# Changing a Nanobody Against a DUF87 Protein, One Residue at a Time

The target is a DUF87 domain-containing protein from Phormidesmis priestleyi, possibly just one domain of it.

Target sequence: MQDLLSYPSVLIWGAPGAGKSTFAEWLMSERVKAGHKLEILDPHREFGQWDGLDTFGDGMNFNAIDDRLKAFADLVESRYLGRSKKADFNPRPLTVLAEEFTQWAKKCEHSASFFEMSVSDIRKINCHVVYGVEPRYV

Starting nanobody: EVQLQESGGGLVQAGGSLRLSCAASGSTLSNYVAGWYRQAPGKQREVVAVIYVNGAALYVDSVKGRFTISRDNAKNTVYLQMNSLKPEDTAVYYCNVYKLGSLDYDEWGKGTLVTVSS

In silico complex, binder last:
């Protein structure tokens, strides 16, 4: 088990499949309290969920989500460049929540690169990804 | 480009109240998430409260029930009402904003000192 690689991403098992995700909401609030900027990718967002947060994909808008996956990839590259140029590089931490990623990933052009980055050591550049997974796979 | 100016800090006795203001210029804050942060001597900067575009607010446990974050988009200003102040609240308080959809841009104020004496 490679313990150091297990922290760049968090996988939430057992999140409610109907978009009711009390644990995910709690975790996002804890990330904000820790100073993180949030981005929520949720194509099945219900009315009132993620109230006030920076949420993308409402109404199964996978193109909007794909734009955010591209933006995230660009951010990661920009931050690694910044890290190489500044001794005191410490950007504001960012958490992206990808709700039900496996259900929509193939509908997005940039999902493979997003996933590959999310399992790398992006904590070095204050980037974090949380995956919400349906509790019932059958 | 947004520029932020905090005001309202000062010396206050424990149990007292202060209201901090963060006035923005250069752009309207209507599409910005805003927050108040603080840094005590020798400690890391920490979140105090965050207010989202729709007015929803989040507070750290140590200030919940005592502090209220609010925004007035017409005045382009974010506020922090601080009641029942404790010596532990002594810090430099900073305003921060970031625009919705922006991953890497945010702006910080220069800070305002709050000193709570026992």
């Amino acid at each position: 088990m490679q313990d150091l690689l297990s922290y760049p991403s968090v996988l939430i098992w057992g999140a409610p499949g109907a978009g009711k995700s009390t644990f995910a909401e709690w975790l996002m609030s804890e990330r904000v309290k820790a100073g993180h900027k949030l981005e929520i990718l949720d194509p099945h967002r219900e009315f009132g969920q993620w109230d006030g947060l920076d949420t993308f994909g409402d109404g199964m808008n996978f193109n909007a989500i794909d734009d955010r996956l591209k933006a995230f990839a660009d951010l990661v590259e920009s931050r690694y460049l910044g890290r190489s140029k500044k001794a005191d590089f410490n950007p504001r931490p960012l958490t992206v929540l990808a709700e039900e990623f496996t259900q929509w990933a193939k509908k997005c052009e940039h999902s493979a690169s997003f996933f590959e980055m999310s399992v790398s050591d992006i904590r070095k550049i204050n980037c974090h990804v949380v995956y919400g997974v349906e509790p019932r796979y059958v | 480009e947004v520029q932020l100016q905090e005001s309202g800090g000062g010396l206050v006795q424990a149990g007292g109240s202060l209201r901090l203001s963060c006035a923005a210029s250069g752009s309207t804050l209507s599409n910005y998430v805003a927050g108040w942060y603080r840094q005590a001597p020798g400690k890391q900067r920490e979140v105090v409260a965050v207010i989202y575009v729709n007015g929803a607010a989040l507070y750290v446990d140590s200030v919940k029930g005592r502090f209220t974050i609010s925004r007035d988009n017409a005045k382009n200003t974010v506020y922090l009402q601080m009641n029942s102040l404790k010596p532990e609240d002594t810090a430099v308080y900073y305003c921060n904003v970031y625009k919705l959809g922006s991953l890497d841009y945010d702006e910080w104020g220069k800070g305002t000192l709050v000193t709570v004496s026992s």

The target's site spans helices (S29–A34, R68–R79), strands (K37–E39, L94) and loops (G52–D58, R92). Numbering is sequential along each chain and follows no antibody scheme.

All structures and binding outcomes here are computed predictions, not laboratory measurements. Each mutant makes one change to the parent sequence, the best design so far.

## 1. L58→Q

Problem: What does L58→Q do in CDR2?

Solution: Predicted binding is about the same. Leucine rests against target S29, V32 and K33. Glutamine loses K33 but hydrogen-bonds to S29, apparently an even trade. The parent sequence stays.

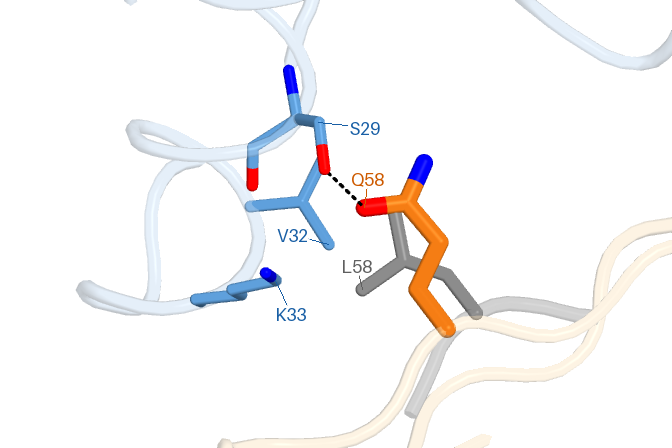
L58→Q beside target S29, V32 and K33, with the old side chain gray, the new one orange and target residues blue. Throughout, dashed lines are the polar contacts of just the one model drawn; only those that persist from model to model count as bonds in the text.

## 2. D106→S

Problem: How does D106→S fare in CDR3?

Solution: The mutant ranks far worse and is dropped. Aspartate forms a salt bridge with target R92, which neutral serine cannot do. No reliable binding pose emerges, suggesting that this charge pair anchors the loop.

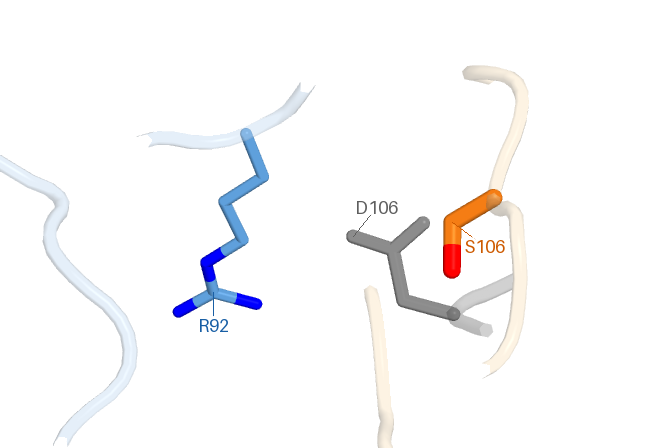
L-shaped or otherwise, D106→S is shown on the earlier design's pose beside target R92.

## 3. L103→W

Problem: What follows from L103→W in CDR3?

Solution: The modelled interaction holds steady, so leucine stays. Both residues touch target L75 and L94 and hydrogen-bond to target K37 through the backbone. Tryptophan gives up target A71 and hydrogen-bonds to target E39. This greasy patch seems to have room for a large ring.

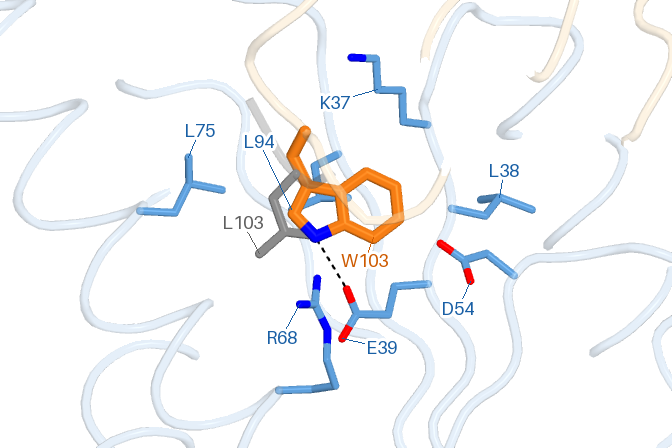
L103→W among target residues including K37, E39, L75 and L94.

## 4. K99→R

Problem: Does K99→R in CDR3 make a difference?

Solution: The ranking hardly moves, and lysine remains. Neither positively charged side chain makes lasting contact with the target.

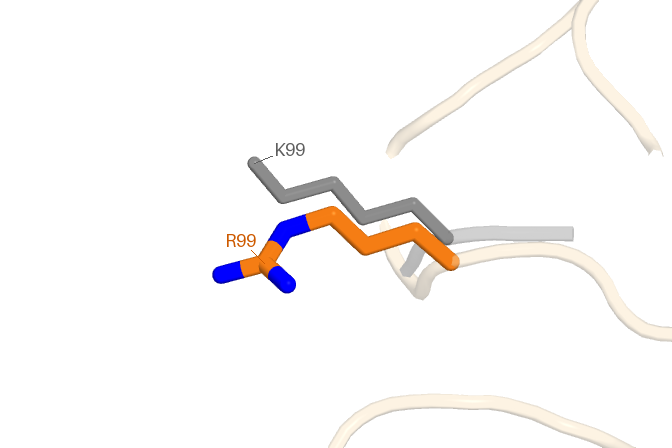
K99→R, with no target residue close enough to draw.

## 5. S102→A

Problem: What about S102→A in CDR3?

Solution: Predicted binding is essentially unchanged. Serine only grazes target K37, while alanine hydrogen-bonds to it through the backbone. The hydroxyl appears dispensable, but the parent sequence stands.

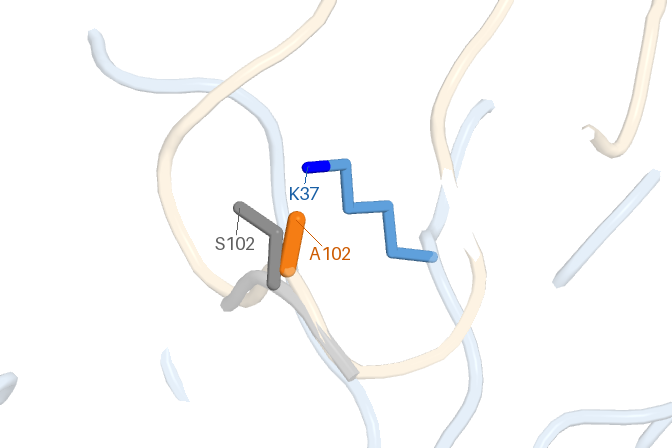
S102→A beside target K37.

## 6. L103→T

Problem: How does L103→T affect CDR3?

Solution: The mutant is predicted to bind more weakly and is set aside. Leucine's hydrogen bond to target K37 and its packing against target A71, L75 and L94 all vanish. Threonine is probably too short and polar for this patch.

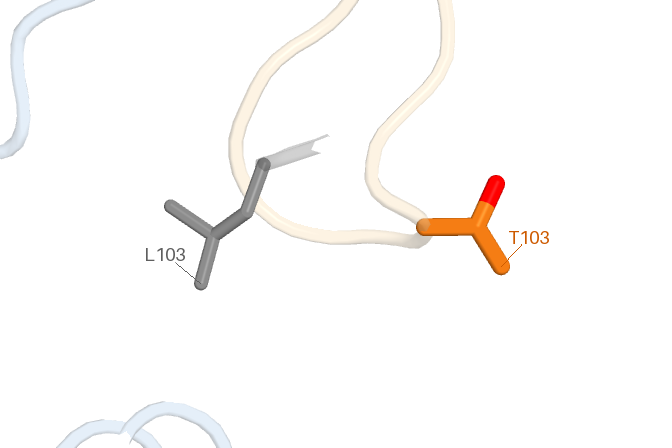
L103→T, with the old binder overlaid on the new pose and no target residue near enough to draw.

## 7. T28→S

Problem: What does T28→S bring to CDR1?

Solution: It ranks level with the parent sequence and is not kept. Neither residue consistently touches the target.

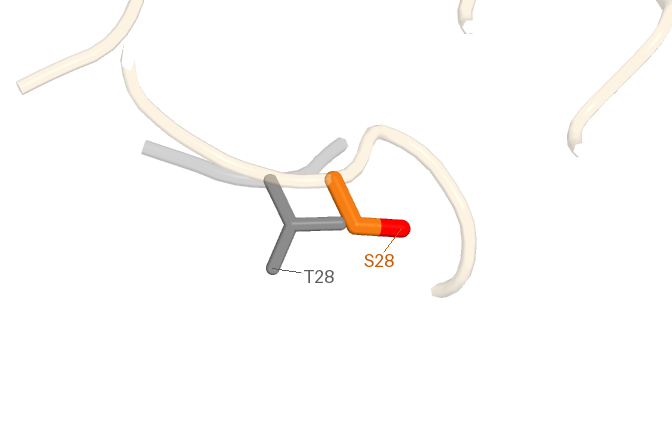
T28→S, with no target residue within drawing range.

## 8. Y52→L

Problem: What happens with Y52→L in CDR2?

Solution: The modelled interface improves, and this mutant becomes the parent sequence. Leucine contacts target G52 and L53, just as tyrosine does. Binder V47 gains contact with target A34, and binder V53 with target G52, while binder D61 loses its salt bridge to target K33. The smaller side chain may let its neighbours settle closer.

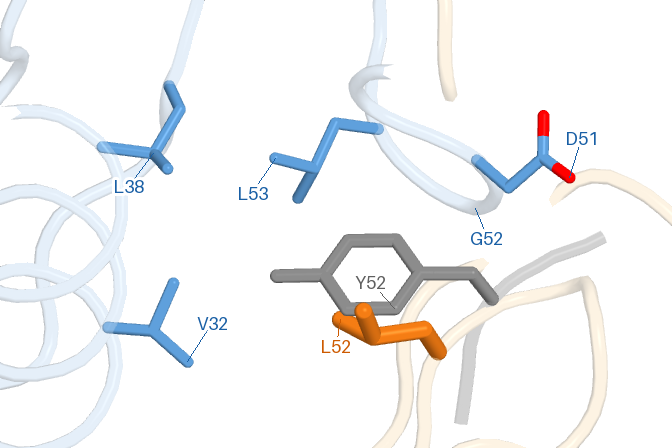
Y52→L near target V32, L38, D51, G52 and L53.

## 9. L100→R

Problem: How does L100→R play out in CDR3?

Solution: The modelled interaction is no stronger or weaker, so leucine is retained. Arginine keeps leucine's contact with target D54 and adds a salt bridge to it. However, the new contacts of binder V47 and V53 disappear, perhaps cancelling the gain.

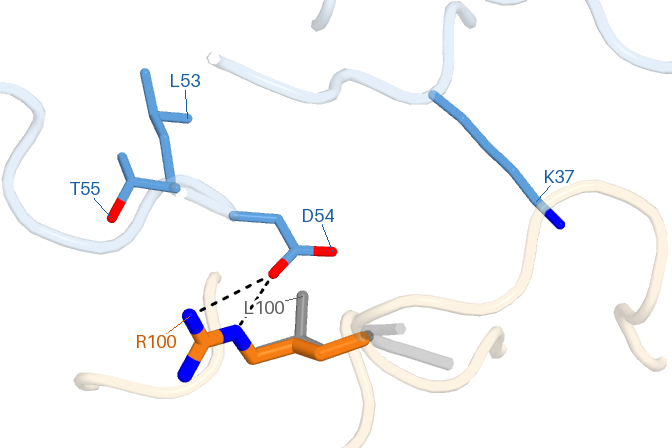
L100→R near target K37, L53, D54 and T55.

## 10. D104→S

Problem: What is the effect of D104→S in CDR3?

Solution: It is predicted to diminish binding sharply and is discarded. Aspartate lies against target L75 and forms a salt bridge with target R79. With serine, the nanobody has no dependable placement, which points to a second charged anchor.

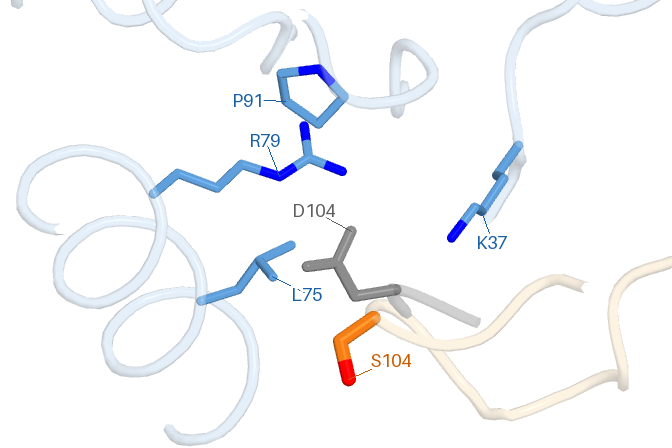
D104→S near target K37, L75, R79 and P91.

## 11. N54→A

Problem: Where does N54→A in CDR2 lead?

Solution: The modelled interface deteriorates greatly, so the change is rejected. Asparagine hydrogen-bonds to the backbone of target D51 and touches target G52. Alanine scarcely reaches either, and binder V53 loses target G52 too. This position seems to need a hydrogen-bonding side chain.

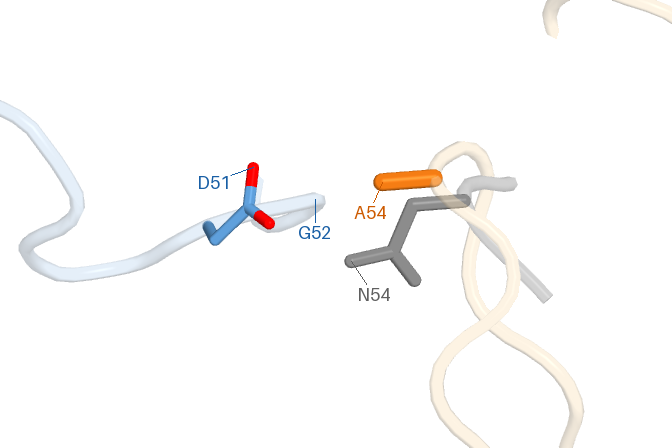
N54→A beside target D51 and G52.

## 12. N54→R

Problem: What does N54→R do at the same position?

Solution: This mutant is predicted to bind more tightly and becomes the parent sequence. Arginine gives up the bond to target D51 but lies along target G52–D54, hydrogen-bonds to target T55 and forms a salt bridge with target D58. Its backbone and that of binder V53 bond to target D54, while binder A56 pairs backbones with target G52.

Arginine's reach and charge suit this acidic loop, apparently outweighing a few lost packing contacts and the nearby positive charge of target R45.

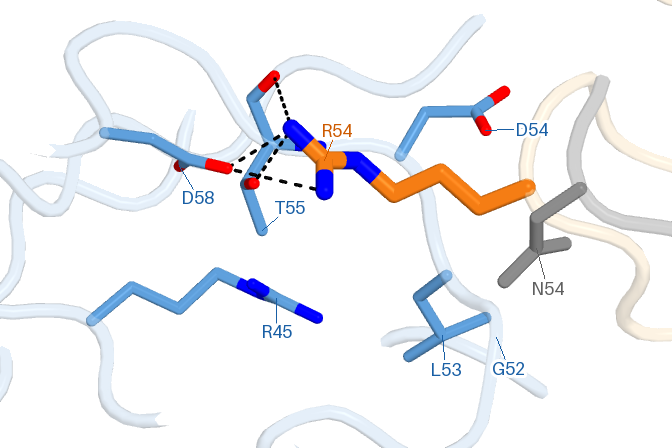
N54→R with target R45, G52, L53, D54, T55 and D58, the old binder overlaid on the new pose.

## 13. Y59→D

Problem: How does CDR2 respond to Y59→D?

Solution: The modelled interaction gets much weaker, and tyrosine stays. Both residues merely brush target K33, so their own contacts do not explain the drop. Binder V53 loses target D54 and binder R54 gains a salt bridge to target D51, hinting that removing the ring disturbs the loop.

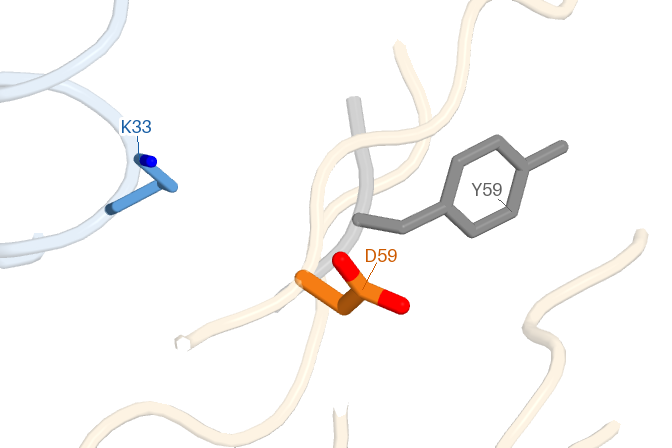
Y59→D beside target K33.

## 14. Y59→F

Problem: And what comes of Y59→F?

Solution: It ranks about the same and is not adopted. Phenylalanine also just skims target K33, and binder D61 regains its salt bridge to that lysine. Taken with Y59→D, this suggests that the ring matters more than the hydroxyl.

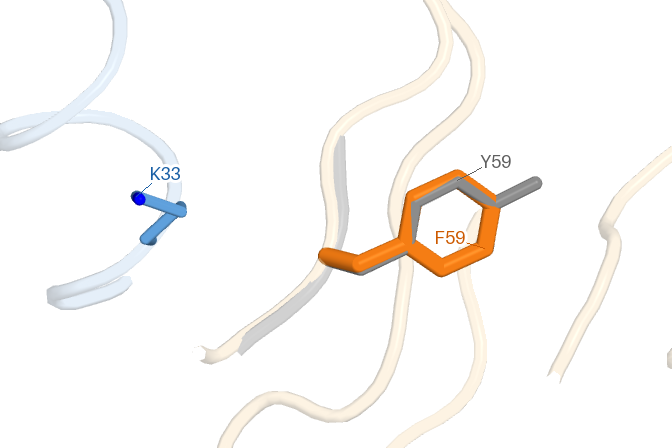
Y59→F beside target K33.

## 15. L103→Q

Problem: What does L103→Q do in CDR3?

Solution: The mutant ranks worse, leaving the parent sequence in place. Leucine bonds to target K37 and packs against target E39, A71, L75 and L94, whereas glutamine only grazes L75. Binder L100, G101 and S102 also lose or switch partners. Glutamine is no shorter than leucine, so polarity is the likelier cause.

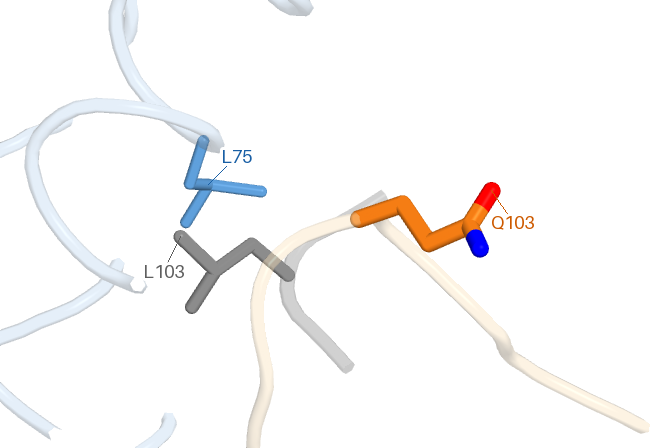
L103→Q beside target L75, with the old binder overlaid on the new pose.

## What this target wants

The best design carries Y52→L and N54→R. It ranks far better than the start, and its interface is predicted with confidence.

Final sequence: EVQLQESGGGLVQAGGSLRLSCAASGSTLSNYVAGWYRQAPGKQREVVAVILVRGAALYVDSVKGRFTISRDNAKNTVYLQMNSLKPEDTAVYYCNVYKLGSLDYDEWGKGTLVTVSS

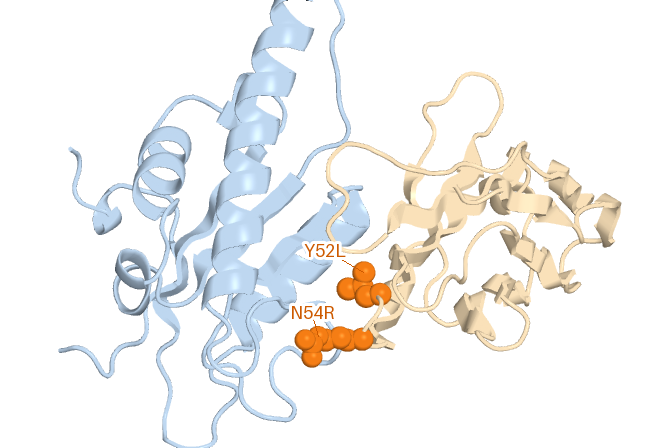
The final complex, with the target pale blue, the binder pale orange and the Y52→L and N54→R side chains as orange spheres.

In CDR3, the predictions favor aspartates at 104 and 106, paired with target R79 and R92. Between CDR3 and target L75 and L94, they favor a large hydrophobic residue at 103, either leucine or tryptophan. In CDR2, they favor leucine over tyrosine at 52, arginine at 54 to reach target T55 and D58, and an aromatic ring at 59.

Binder positions 28, 58, 99, 100 and 102 tolerate the one change tried at each. The predictions argue against serine at 104 or 106, threonine or glutamine at 103, alanine at 54 and aspartate at 59.